An aromatic phenylalanine, set on a helix beside a histidine and an arginine, marks this site on a VapC family PIN domain ribonuclease from the PVC group. Our binder is an antibody Fv. Every structure and binding change here is computed rather than measured, with outcomes reflecting how a model rates each variant's interface.

Target: MVLVDTSIWIDHFRKANGTLASLLEAEAVVIHPFVLGELACGNLSNRKEIIALLHALPSASKAEDDEILLFIERHHLMGRGIGLMDVHLLASCALDVRLLLTRDNGNRHQGRLQVPGADRQAS

Starting design: VH: QVQLQHSGGGLEQPGGSLRISCAASGFRILLWDMSWVRQAPGKGLQWVSTITALGGDTHYADSVRGRFTVSRDTSKNMVYLQMNSLRVEDTALYYCVKLLGQDDFWGQGTLVTVSS VL: DIQMTQSPATLSVSPGETVTLSCRASQSVSDDVAWYRHKAGQAPMILVSGASTRASGAPARFSGSGYGTEFTLTITSLQSEDFAVYYCLQDYSDRDTFGQGTKVEVK

Predicted starting complex, target first:
């Protein structure tokens, strides 16, 4: 099961991301509650069908506030320019033992799979 | 197994209308971008239209905008191209294409001939 | 629309040779370029996407490069099935455009 970042969903709506489409076919996609909320705030074509699809996906576990603070300390995430949304996605992947699909600047149409807790400084 | 089955090709007069279809199996067309590409006799490949994954936004080449309409029926797993106000220059082999990002899958095509 | 201009128009070569095909965009298309091989009587086959990513079904002898406005496809050790027409495609804009094609034919 793969947690998919908001940017991948947005790119996919413009032009299909082959990795996301394959994961959706294989029923291997998990959605984070914050990602769902961000997408729902946008202008969605075919809104009813897309929201229904997103709601039918398995939901990622949302880390509690204390768990987020502990996760930041344990993985030394402070001072790296990482936003709270990204920390929540990483923490949920670690809680659920899942991969995260994020945008890859070198392959925008496929994205990048990463292991929870991996160093994100270079990306 | 991925398959794209074409139907609806044939002969039509200038100014006429024709609908061509593509039946997909082995994948859900809702989840993928689906495109129409054509090749006129003795000419190169020309992109015609795309319907996007999920949202179903439609895009058209300038040469067909306002005359052609791409659509889909996700419950039947069918993609359609409605061709109105046909011109002789629309004569071509029309391919339905599943886009895979790094890979795509092309049907075998259906011939549309426009002549008086 | 973004024009994609291919060169040369025709290339006469022998089996086993290495060739480089060129494609130029009328404006920057980032790395959003794909390359296709089209043999008569068959559906087109994708070889490269994203300018440099080999398609999973494409033989290892195919490689692409480029960014912005200039793109190349290199074919090492040409095989009999490689005598065909090659197209580049930009999918940077929401209106895709193909190049005019390069015909690779036996000398």

Numbering runs sequentially along each chain. Binder residues carry the label VH or VL, and unlabelled residues belong to the target. Each round starts from the running best and is judged against it.

## Round 1: VH 54 and 101

VH Leu54, in CDR-H2, packs against His12, Phe13 and Ile50, while VH Gly101, in CDR-H3, grazes Gly18 and Gln110. Is binding lost with VH L54M and G101S?

Prediction: No, it improves, and this becomes the running best. VH Met54 reaches Leu53 as well as Phe13 and Ile50, keeping the backbone hydrogen bond to Asn46. VH Ser101 makes no stable contact, so the longer, flexible methionine is the likelier contributor.

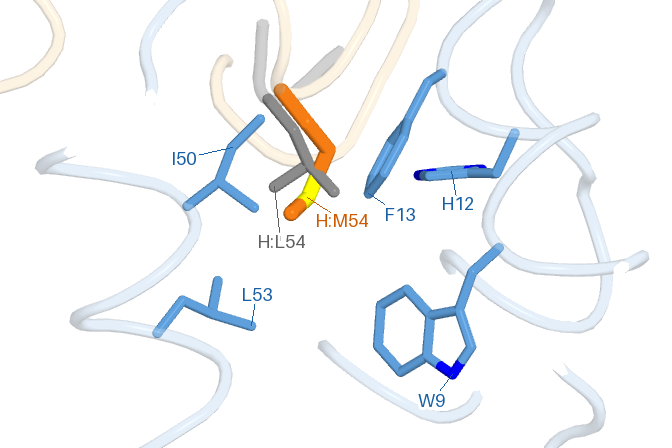
VH L54M near Trp9, His12, Phe13, Ile50 and Leu53, with the old side chain gray, the new one orange and target residues blue. In every panel, a dashed line is a polar contact in that particular model; a bond that most other predictions lack is treated as absent in the text.

## Round 2: VH 57

VH Asp57, also in CDR-H2, hydrogen-bonds to Ser45. What happens to binding in the VH D57F variant?

Prediction: It likely goes up, and we carry the mutation forward. The ring packs against Phe13, Arg14 and Ser45. Nearby, VH Thr52 gains contact with Arg14, and VH Met54 with Trp9. Covering this surface apparently outweighs the lost hydrogen bond.

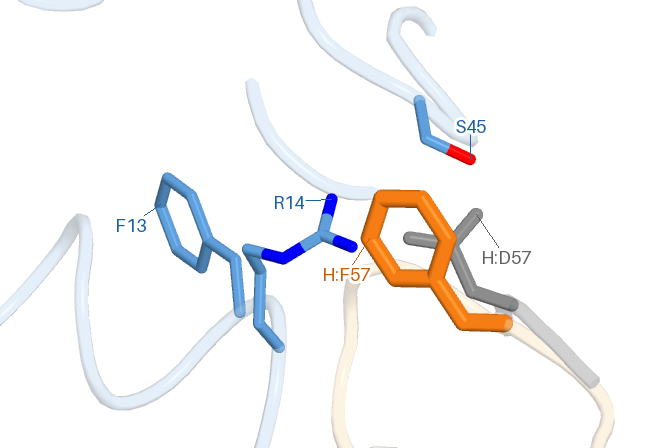
VH D57F beside Phe13, Arg14 and Ser45.

## Round 3: VH 55, VL 32 and 92

VH Gly55 makes backbone hydrogen bonds to Phe13 and Ser45. VL Asp32 brushes His109, and VL Tyr92 brushes Lys15. Does binding survive VH G55I with VL D32N and Y92F intact?

Prediction: No, it weakens, and the running best stays. VL Asn32 hydrogen-bonds to His109, and VL Phe92 changes little. VH Ile55 packs on Phe13, Ser45 and Ile50, but glycine's bonds vanish and VH Phe57 loses Phe13. A branched residue may distort this loop, though the mutations aren't separated.

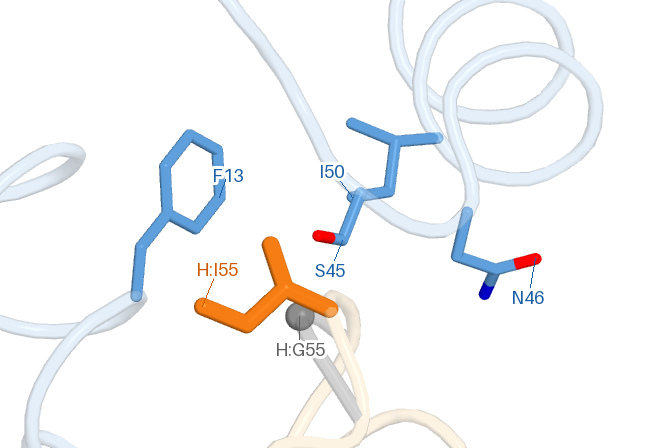
VH G55I with Phe13, Ser45, Asn46 and Ile50.

## Round 4: VH 32 and 53

VH Trp32, in CDR-H1, rests on Ala21, Ser22 and Glu25, hydrogen-bonding to the last. VH Ala53 sits against His12 and Ala16. In which direction do VH W32Y and A53T shift affinity?

Prediction: Sharply downward, so neither is kept. VH Tyr32 loses Ser22 and the Glu25 hydrogen bond. VH Thr53 bonds to His12 and adds Phe13 packing, but VH Leu31 loses its backbone bond to His12. The smaller ring, crowding at VH 53, or both could be responsible.

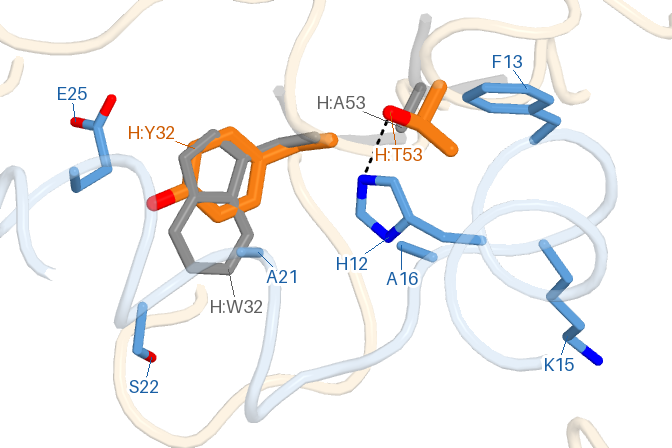
VH W32Y and A53T with His12, Phe13, Ala16, Ala21, Ser22 and Glu25.

## Round 5: VH 27, 31 and 57

VH Phe27 skims Glu25. VH Leu31 packs on Leu24 and Glu25 and bonds to His12, while VH Phe57 covers Phe13, Arg14 and Ser45. What's the verdict on VH F27E, L31W and F57L?

Prediction: Unfavourable, with weaker binding, so we discard them. VH Trp31 adds Ala21 but loses the His12 bond, and VH Trp32 loses Glu25. VH Glu27 puts one acid against another, and VH Leu57 hardly reaches the ring's former partners. Any of these could cost affinity.

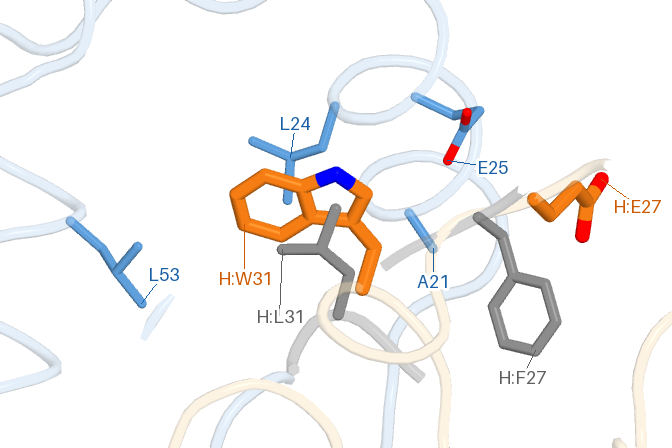
VH F27E and L31W near Ala21, Leu24, Glu25 and Leu53.

## Round 6: VH 54

VH Met54 now contacts Trp9, His12, Phe13, Ile50 and Leu53. How would the reversal VH M54L change the interaction?

Prediction: It would weaken it, so methionine stays. Leucine keeps the other partners but falls short of Leu53, and VH Ala53 loses Ala16. This lone mutation supports the idea that reach matters in this hydrophobic patch.

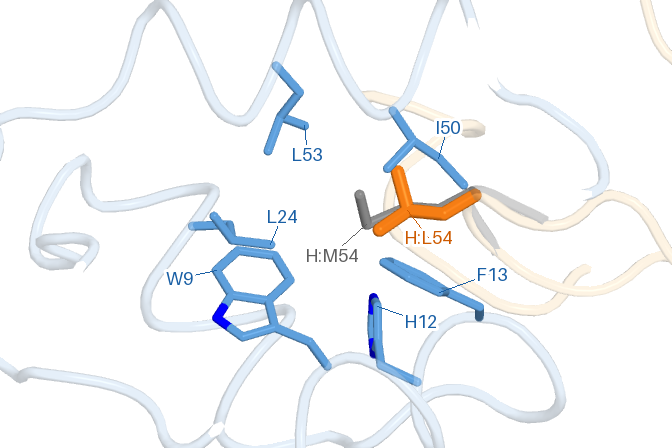
VH M54L among Trp9, His12, Phe13, Leu24, Ile50 and Leu53.

## Round 7: VH 53 and VL 31

VH Ala53 lies against His12 and Ala16, whereas VL Asp31 has no stable partner. Is binding lost with VH A53R and VL D31L?

Prediction: Yes, it declines steeply, and both are dropped. The model cannot place this binder reliably, so we have no new contacts to interpret. Arginine may simply be too large for alanine's space, although the VL mutation could contribute.

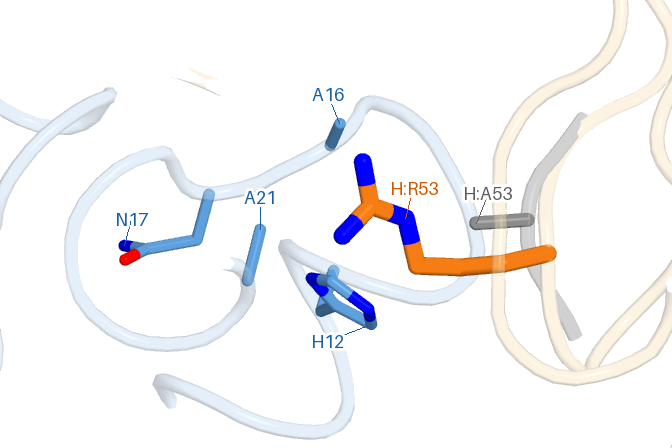
VH A53R with His12, Ala16, Asn17 and Ala21.

## Round 8: VH 55 and 101

VH Gly55 bonds to Phe13 and Ser45, and VH Ser101 just reaches Gln110. What happens to binding with VH G55E and S101A?

Prediction: It likely stays put, as does the running best. VH Glu55 packs on Phe13, Leu44 and Ser45 and bonds to the Ser45 backbone, while VH Ala101 remains peripheral. Neighbouring binder residues lose contacts with Trp9, His12 and Phe13, so gains and losses may cancel.

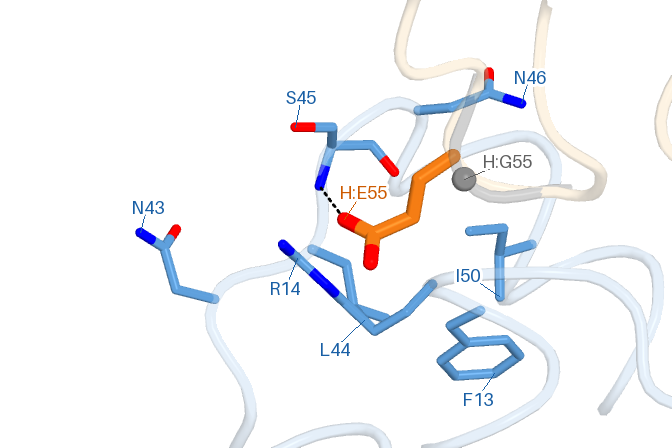
VH G55E near Phe13, Leu44, Ser45, Asn46 and Ile50.

## Round 9: VH 28 and 53

VH Arg28 forms a salt bridge with Glu25 and hydrogen-bonds to the Leu24 backbone. VH Ala53 still faces His12 and Ala16. Does binding survive VH R28K and A53V intact?

Prediction: No, it weakens greatly, and neither is retained. No trustworthy complex emerges. Valine branches as threonine does, again suggesting crowding, but lysine also lacks arginine's spread of hydrogen-bond donors.

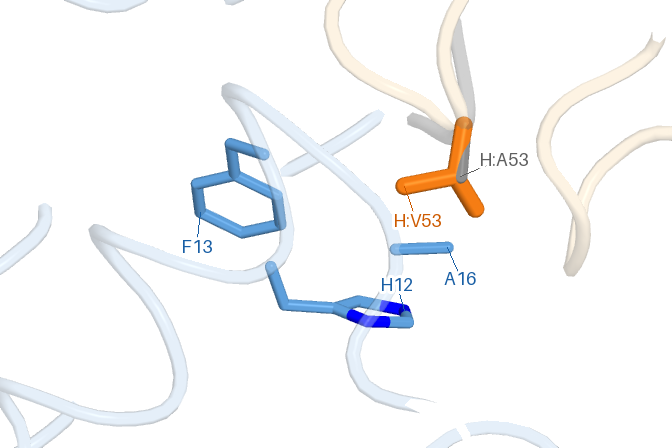
VH A53V beside His12, Phe13 and Ala16.

## Round 10: VH 53, 99 and 101

We start again from VH Ala53 against His12 and Ala16. In CDR-H3, VH Leu99 has no lasting contact and VH Ser101 grazes Gln110. Which way do VH A53S, L99N and S101G shift affinity?

Prediction: Upward, and all three enter the running best. VH Ser53 keeps alanine's packing and adds a hydrogen bond to the His12 backbone. VH Asn99 and Gly101 contribute little directly, though VH Gln102 gains His109 and VL Asp32 gains a salt bridge with Arg108. A small, unbranched donor plausibly suits VH 53, but the credit cannot be divided.

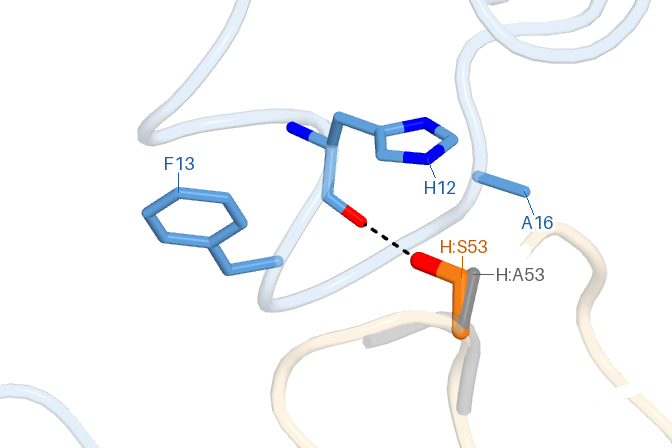
VH A53S beside His12, Phe13 and Ala16.

## Round 11: VH 30 and 55, VL 92

VH Leu30 packs on Glu49, VH Gly55 bonds to Phe13 and Ser45, and VL Tyr92 lightly touches Lys15 and Arg108. What's the verdict on VH L30I and G55P with VL Y92R?

Prediction: Strongly unfavourable, so the running best stands. VH Ile30 loses contact. VH Pro55 packs on Asn46 and Ile50 but has no backbone NH to donate, and glycine's bonds disappear along with those from VH Thr52 and Ser53. VL Arg92 approaches the like-charged Arg108. Loop distortion and repulsion are both plausible causes.

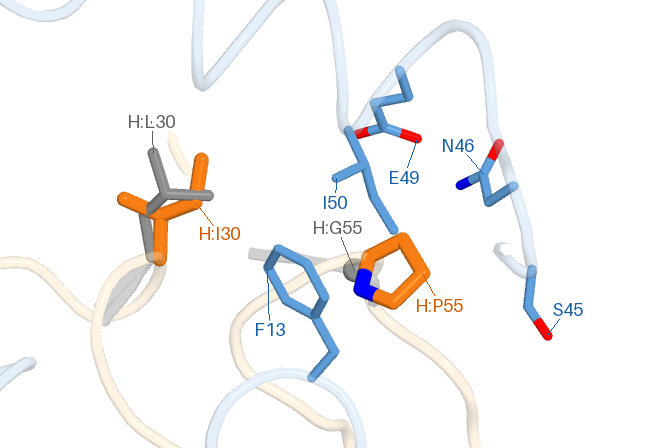
VH G55P and L30I near Phe13, Ser45, Asn46, Glu49 and Ile50, with the old binder laid onto the new pose.

## Round 12: VH 30

VH Leu30, in CDR-H1, leans on Glu49. How would VH L30I alone change the interaction?

Prediction: It likely wouldn't, and leucine stays. Isoleucine keeps Glu49 and adds Leu53, while framework residue VH Thr74 loses its packing on Glu49. This tolerance points to the other two mutations as the trouble in round 11.

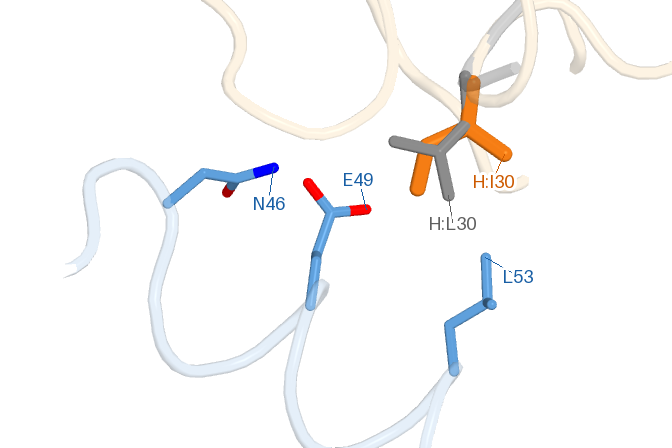
VH L30I near Asn46, Glu49 and Leu53.

## Round 13: VH 99 and VL 31

VH Asn99 brushes Ala16, and VL Asp31 brushes Gly106. Is binding lost with VH N99Y and VL D31E?

Prediction: No, it's preserved, but without a gain neither is adopted. VH Tyr99 packs on Ala16 and Gly18 and bonds to their backbones and that of His109. VL Glu31 stays marginal. The contacts don't explain why these additions bring no benefit.

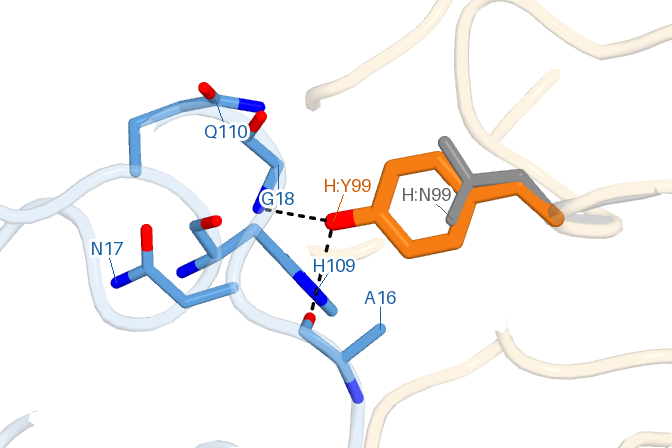
VH N99Y with Ala16, Asn17, Gly18, His109 and Gln110.

## Round 14: VH 33

VH Asp33, in CDR-H1, packs against Lys15 and Ala16 and hydrogen-bonds to the Ala16 backbone. What happens to binding in the VH D33G variant?

Prediction: It likely goes far down, so aspartate stays. Glycine scarcely meets Ala16, and VH Trp32 loses its packing on Glu25. VH Ser53 picks up a bond to Ala16, but that apparently cannot replace aspartate's hold on this target loop.

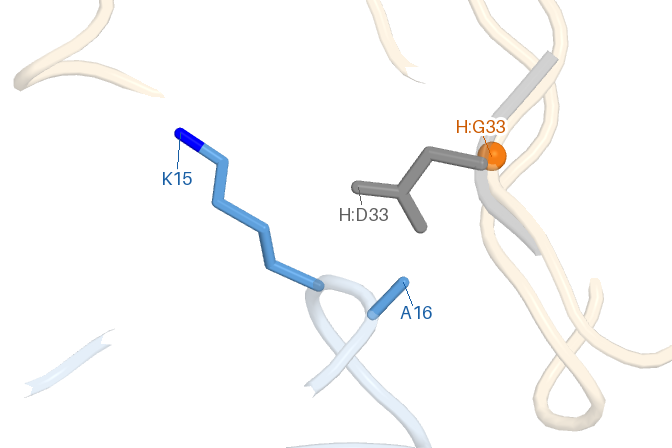
VH D33G beside Lys15 and Ala16.

## What this target wants

The overall best is the round 10 design, carrying VH A53S, L54M, D57F and L99N, with VH Gly101 restored. Its interface is modelled confidently, and its predicted binding is far better than at the start.

Final design: VH: QVQLQHSGGGLEQPGGSLRISCAASGFRILLWDMSWVRQAPGKGLQWVSTITSMGGFTHYADSVRGRFTVSRDTSKNMVYLQMNSLRVEDTALYYCVKNLGQDDFWGQGTLVTVSS VL: DIQMTQSPATLSVSPGETVTLSCRASQSVSDDVAWYRHKAGQAPMILVSGASTRASGAPARFSGSGYGTEFTLTITSLQSEDFAVYYCLQDYSDRDTFGQGTKVEVK

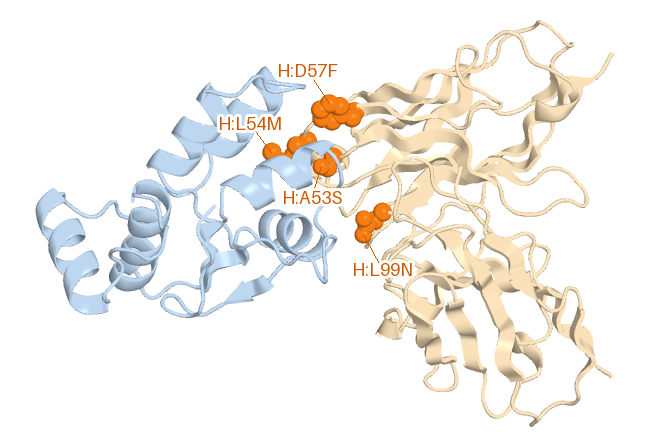
The final complex, with the target pale blue, the binder pale orange and side chains that differ from the start as orange spheres.

The predictions favour a CDR-H2 fitted closely around Phe13: methionine at VH 54 reaching Leu53, and an aromatic ring at VH 57 covering Phe13 and Arg14. They also favour aspartate at VH 33 to hold the Ala16 backbone. Each of these has support from a single mutation.

With less certainty, they favour a small, unbranched residue at VH 53, preferably serine, and glycine at VH 55, where glutamate also seems tolerated. VH Arg28, Leu31 and Trp32 are worth keeping against the helix bearing Glu25, as is VL Asp32 opposite Arg108.

The predictions argue against bulk or branching at VH 53, proline or isoleucine at VH 55, and positive charge near Arg108, although each was tried only alongside other mutations. Extra contacts at VH 30 and 99 bring no predicted gain.